The target was a bacterial acyl-CoA thioesterase-like N-terminal HotDog domain-containing protein.

Target sequence: MHEFNPFSINKPKFLDILGFSDFNLDKDNKTLELKFNASVDLTHSNDTIVQGGFVTAMLDSCMAQLVLALTNGQVNPLTLDINVQFLRPCTVGEILVRAKYIKEGRTIAYTSAELFQNNKIVASATATSKLV

Starting minibinder sequence: SLSYPQRFDLFATEVIGEAQEKIDELKRTGKGSDPQLAKLTAIKADMKQVQADTRAAAAKPHPNAFLLMAFAQQFNKLIRKFKAAAA

In silico complex, binder last:
């Protein structure tokens, strides 16, 4: 018995730009983790600090993908708002994002996500998404 | 060429067949205990369920790549579980 390569799927190109490398879906705890390897292409400040818009995109995509995964693609979450707190500079290298529900409504989902680097929280977000 | 869900489905069919062959071998040779055979049979049933869930997810109008990848990862975990129980 050999294993199947889960990553042999065509993925949205923006995930490659962000450096997406791995994920872990925990259906029992209703959490999704995404891993990114941020390249210098995402940086400012002399190629040292990942631009906040890309950090926001990593957080948003994790929350949106959580909803898609737990609803088996029955609904498409459209982000209505996202609030991000940038707590620490994000640097080149490995990034972990973890998302969960705050509240799972019928037409609206409320989610949160935290972004970690070197086992320290770098950013946190909340989002409201319309379920269509 | 075959889509990702089609490639996974052929792969899953092959692995489930290999699981059945191992169960049949243990029954035929008398080397499998009843608890071991029951556990192997339950894992094979879980493999079939993941294959069915993948088919259902792939048939949706807007299949989600992360969901399809998650099912493939879940199936790989079942392969590891089957190998451990069959040792």

All structures were modelled, and effects on binding were predicted from those models rather than measured.

The first variant, alanine 84 to lysine, probably left the binder holding the target about as tightly as before. Neither side chain at this helix 3 position made steady contact with the target, and the starting sequence remained the working design.

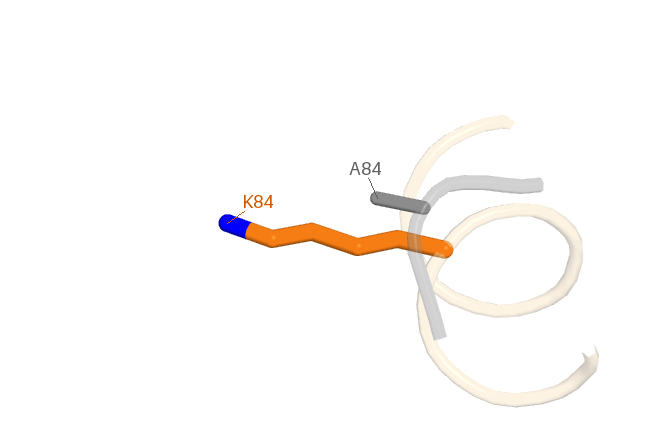
Alanine 84 to lysine, with no target residue near enough to draw; close-ups show old side chains in gray, new ones in orange and target residues in blue. Dashes in these pictures mark polar contacts in a single prediction; a bond that most other predictions lack is treated as absent in the text.

Phenylalanine 66 to leucine kept predicted binding steady. The helix 3 ring had lain against target Leu15, Phe20, Phe23, Leu34 and Gln65, whereas leucine reached only Phe23 and Gln65. A smaller hydrophobic group apparently sufficed, but it offered no advantage and was not kept.

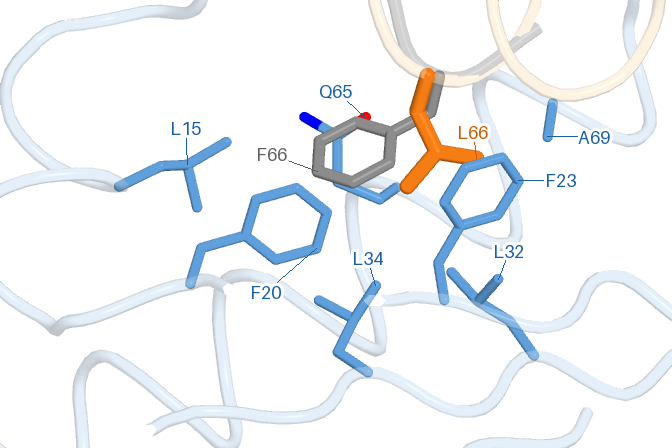
Phenylalanine 66 to leucine, with target Leu15, Phe20, Phe23, Leu34 and Gln65 among the residues drawn.

The binder with alanine 72 changed to aspartate was expected to bind far less avidly than the working design. Ala72, in helix 3, had rested against target Phe4 and Pro6, and the variant yielded no reliable complex. This close, nonpolar site probably could not accommodate a larger, charged group.

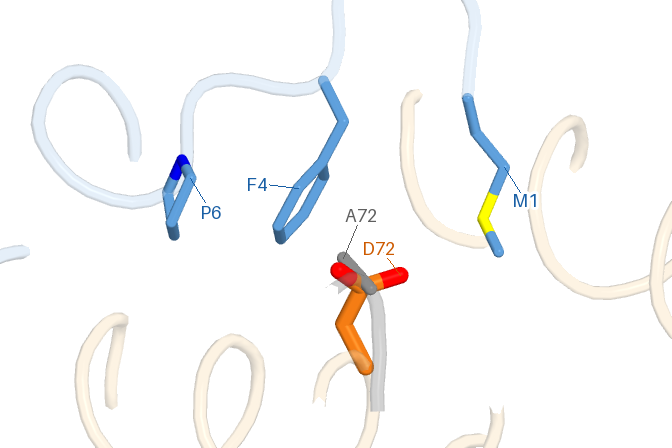
Alanine 72 to aspartate, beside target Met1, Phe4 and Pro6.

When alanine 65 was changed to proline, modelled binding held steady. Both residues touched target Ile9. Proline is often tolerated at the start of a helix, as here in helix 3, but it added no contact and alanine was retained.

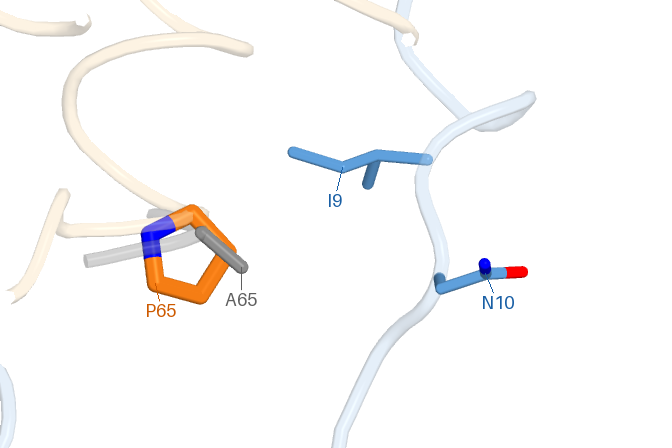
Alanine 65 to proline, beside target Ile9 and Asn10.

In a word, the prediction for asparagine 64 to phenylalanine was worse. In the loop before helix 3, Asn64 had hydrogen-bonded to target Gln65 and touched target Leu68. The ring met both residues but could not form the hydrogen bond, which may explain the decline.

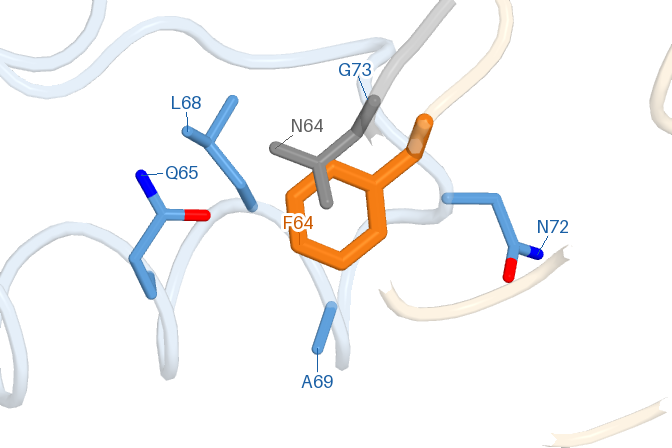
Asparagine 64 to phenylalanine, near target Gln65, Leu68, Ala69, Asn72 and Gly73.

With phenylalanine 11 changed to histidine and glutamate 18 to glycine, both in helix 1, the variant was predicted to match the working design. Like Phe11, histidine lay against target Glu3 and Phe4, and it formed a hydrogen bond to the backbone of target His2. Glycine gave up most of Glu18's contact with target Met1, while binder Ile79 gained contact with Glu3. Gains and losses may have cancelled, and neither mutation was kept.

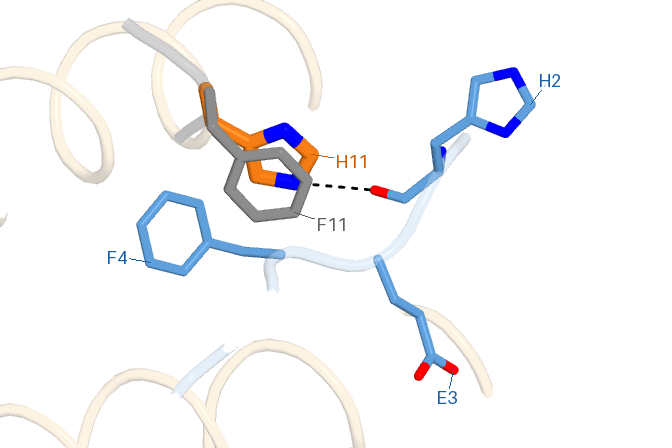
Phenylalanine 11 to histidine, beside target His2, Glu3 and Phe4.

Alanine 65 to valine probably tightened binding. Valine preserved the contact with target Ile9 and also reached target Lys11, which binder Met69 ceased to touch. Binder Lys60 gained contact with target Gly73, and binder His62 with target Val75 and Asn76. The branched side chain may have filled this edge of the interface better than alanine or proline. This variant became the working design.

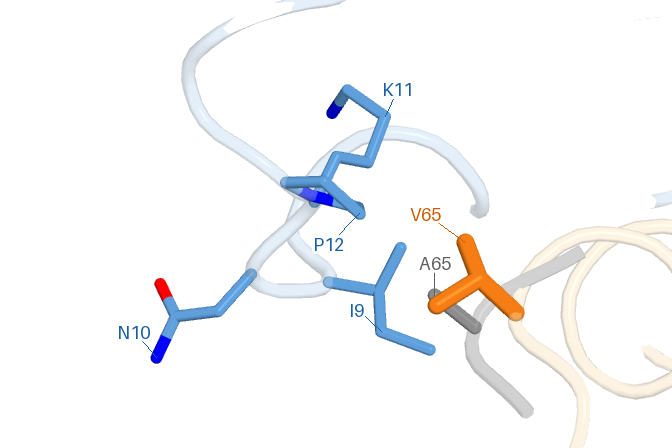
Alanine 65 to valine, beside target Ile9, Asn10, Lys11 and Pro12.

Alanine 84 to lysine, now made alongside Val65, raised predicted binding and was carried forward. The position still had no steady contact with the target, so the contacts explained neither the gain nor why the same mutation had earlier been neutral.

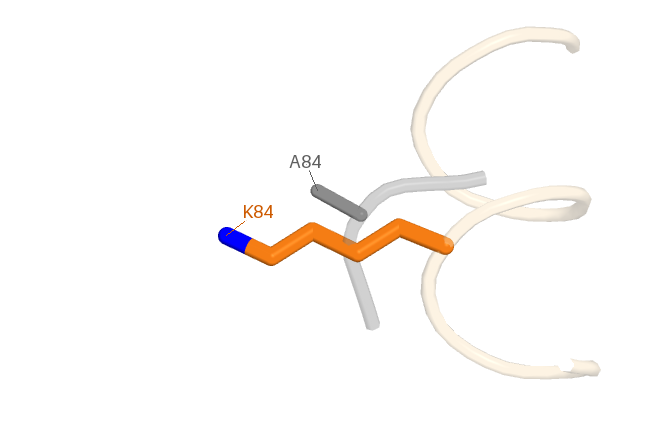
Alanine 84 to lysine, with no target residue close enough to draw.

The binder combining phenylalanine 8 to glycine with asparagine 76 to leucine was expected to bind much less avidly. No dependable complex emerged. Phe8 in helix 1 had touched target Phe4, while Asn76 in helix 3 had hydrogen-bonded to that residue's backbone and touched target Glu3. Glycine has no ring and leucine no polar side chain, so either mutation could have loosened the hold on Phe4.

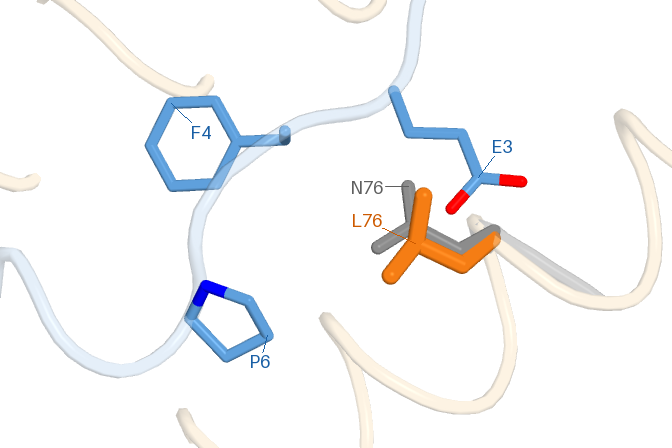
Asparagine 76 to leucine, with the variant laid onto the earlier design's pose near target Glu3, Phe4 and Pro6.

When methionine 69 was changed to valine, modelled binding dropped sharply, and the binder could not be placed with confidence. From helix 3, Met69 had extended among target Pro6, Phe7, Ile9 and Phe23. Valine is also hydrophobic but was probably too short to fill this pocket.

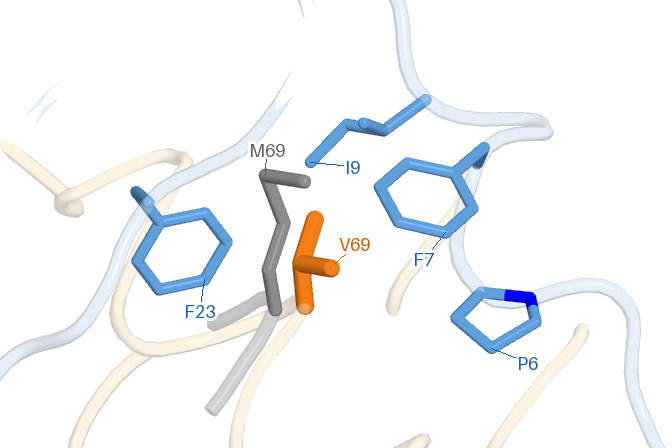
Methionine 69 to valine, among target Pro6, Phe7, Ile9 and Phe23.

Taken together, isoleucine 43 to threonine and alanine 70 to valine were predicted to be far better. Position 43, in helix 2, had no steady target contact in either form. In helix 3, Ala70 had only grazed target Phe23 and Leu25, whereas valine sat against target Phe23 and Ala69. Binder Val65, Phe66 and Met69 gained contacts with target Pro12, Leu32 and Phe20, respectively, although binder Lys60 lost packing against the target's Asn72 to Gln74 loop. Closer hydrophobic packing was a plausible cause, but neither mutation was tested alone. Both entered the working design.

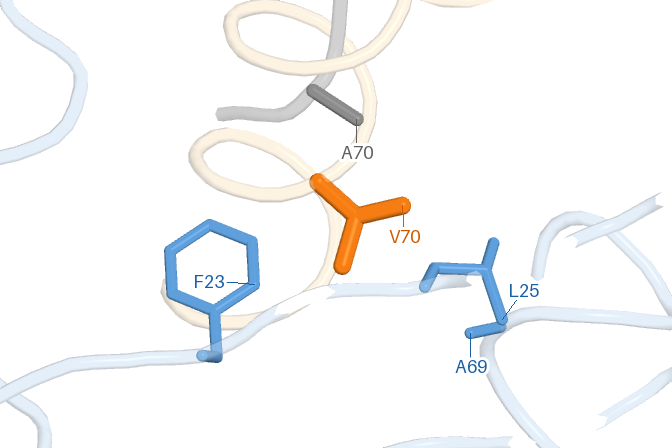
Alanine 70 to valine, beside target Phe23, Leu25 and Ala69.

Once tyrosine 4 was changed to alanine, the working design was predicted to be the better binder. In helix 1, Tyr4 had covered target Phe4, Pro6, Ser8 and Ile9 and hydrogen-bonded to the Pro6 backbone. Alanine touched only Ile9, and binder Arg7 lost its contact with Phe4 and a hydrogen bond to Ser8. The tyrosine thus seemed both to grip this loop and to help position the arginine.

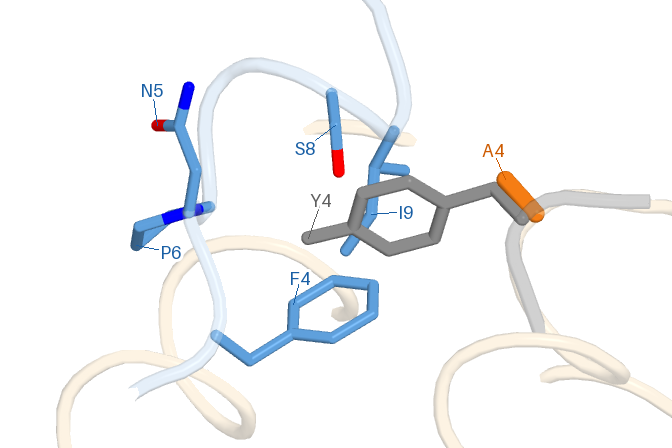
Tyrosine 4 to alanine, beside target Phe4, Asn5, Pro6, Ser8 and Ile9.

Glutamine 73 to tryptophan with asparagine 76 to methionine probably left binding much weaker. These helix 3 amides had hydrogen-bonded to the target backbone, Gln73 at Phe23 and Leu25 and Asn76 at Phe4. Tryptophan spread over target Pro6, Phe23, Asn24 and Leu25, and methionine touched Phe4 and Pro6, but those bonds disappeared. Binder Val15 and Glu18 also lost target Met1. Added bulk apparently did not compensate for the lost polar pairing, though each mutation's share was unknown.

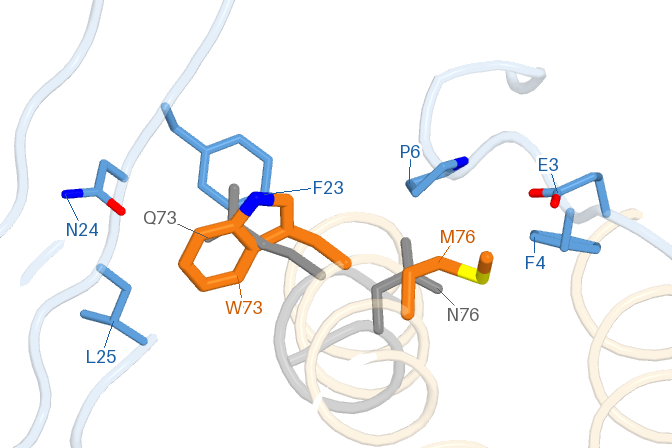
Glutamine 73 to tryptophan and asparagine 76 to methionine, near target Glu3, Phe4, Pro6, Phe23, Asn24 and Leu25.

Tyrosine 4 to isoleucine with phenylalanine 11 to methionine greatly lowered predicted binding. Isoleucine still met target Phe4, Ser8 and Ile9 but lost both the packing and the hydrogen bond at Pro6. Methionine retained target Phe4 but not His2 or Glu3, and binder Arg7 lost its hydrogen bonds to Ser8. Either missing ring could have contributed.

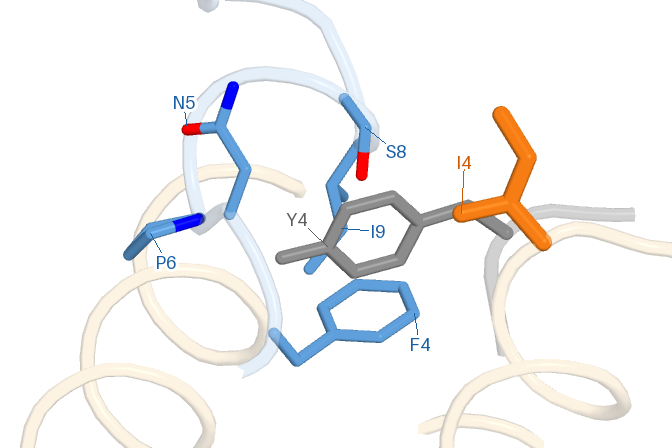
Tyrosine 4 to isoleucine, beside target Phe4, Asn5, Pro6, Ser8 and Ile9.

The binder with methionine 69 changed to valine, this time with Thr43 and Val70 present, was again expected to bind far less avidly. Met69 now reached target Phe20 as well as Pro6, Phe7, Ile9 and Phe23, and valine gave no credible complex. The added bulk at neighboring position 70 evidently did not make up for methionine's length.

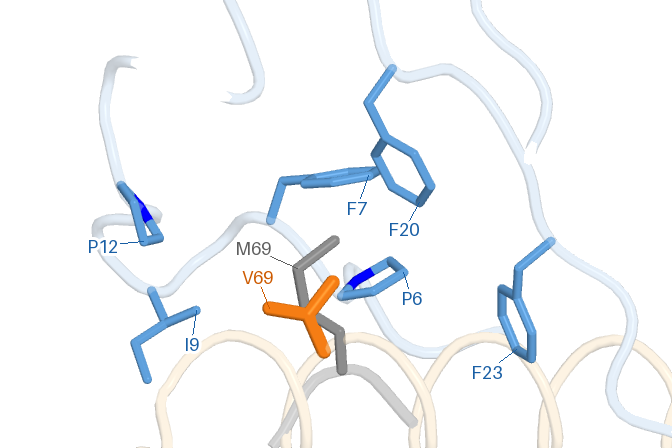
Methionine 69 to valine, among target Pro6, Phe7, Ile9, Pro12, Phe20 and Phe23.

When phenylalanine 8 was changed to arginine, modelled binding fell. Arginine still touched target Phe4, but binder Ala72 no longer did. A flexible, charged side chain probably seated the target's ring less well than an aromatic partner had.

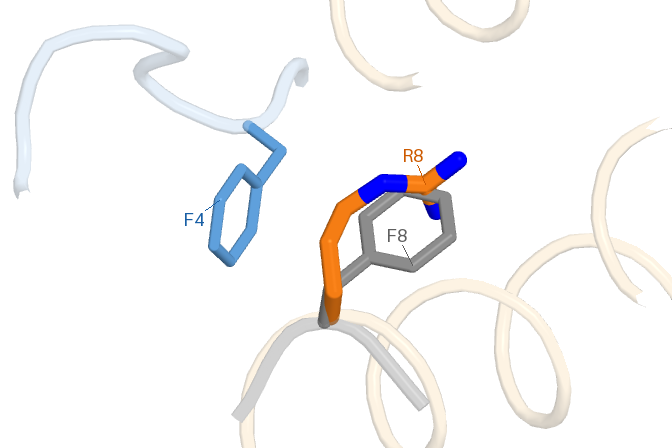
Phenylalanine 8 to arginine, beside target Phe4.

The computed verdict on phenylalanine 8 to asparagine with asparagine 76 to leucine was far worse. Asn8 stayed in touch with target Phe4, but Leu76 met only target Pro6, giving up the Glu3 contact and the Phe4 backbone hydrogen bond. Binder Met69 lost target Pro6, and binder Gln73 its bond to target Leu25. Every variant lacking Asn76 had fared poorly, but each also carried another mutation.

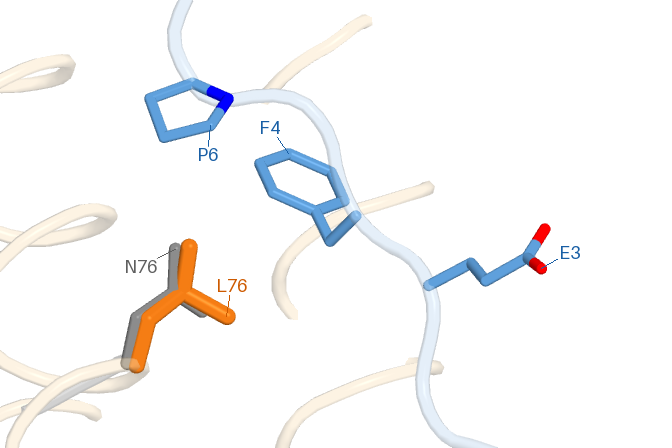
Asparagine 76 to leucine, beside target Glu3, Phe4 and Pro6.

With tyrosine 4 changed to isoleucine on its own, the working design was predicted to be much the better binder. Isoleucine touched only target Ile9, and binder Arg7 again lost target Phe4 and Ser8. This mutation therefore sufficed for a large loss without any change at position 11. Both replacements for Tyr4 lacked its ring and hydroxyl, though the contacts did not clearly explain why isoleucine cost more than alanine.

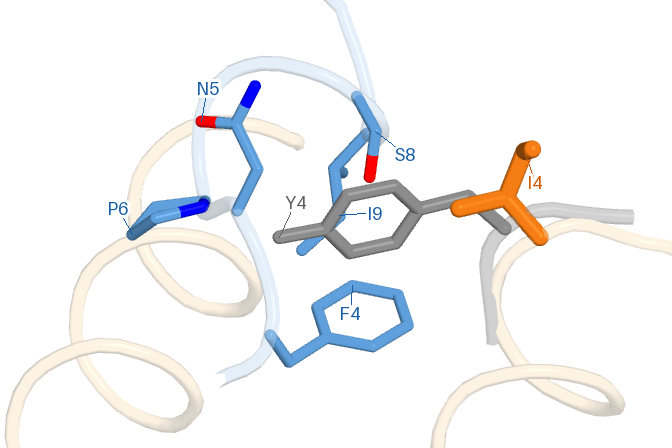
Tyrosine 4 to isoleucine alone, beside target Phe4, Asn5, Pro6, Ser8 and Ile9.

The best design carried isoleucine 43 to threonine, alanine 65 to valine, alanine 70 to valine and alanine 84 to lysine. Its interface was modelled with confidence, and it was predicted to bind far better than the starting design.

Final sequence: SLSYPQRFDLFATEVIGEAQEKIDELKRTGKGSDPQLAKLTATKADMKQVQADTRAAAAKPHPNVFLLMVFAQQFNKLIRKFKKAAA

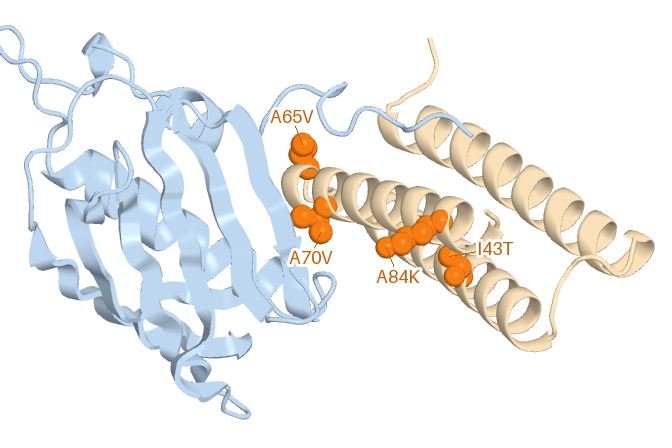
The final complex, with the target in pale blue, the binder in pale orange and side chains that differ from the start as orange spheres.

Overall, the predictions favored a binder whose helices 1 and 3 enclosed the target's N-terminal loop, with helix 3 also covering the hydrophobic patch around target Phe23. At the loop, they favored tyrosine at binder position 4, supported by Arg7, an aromatic ring at 8 and a small nonpolar residue at 72. At the patch, they favored a long hydrophobic side chain at 69 and valine at the margins, at 65 and, less certainly, at 70. Position 66 accepted phenylalanine or leucine. Amides able to bond with the target backbone appeared preferable at 73 and 76, although these were only changed in combinations. Changes to avoid were a shorter side chain at 69, aspartate at 72, loss of the ring at 4 or 8, and hydrophobic replacements for the hydrogen-bonding residues at 64, 73 and 76.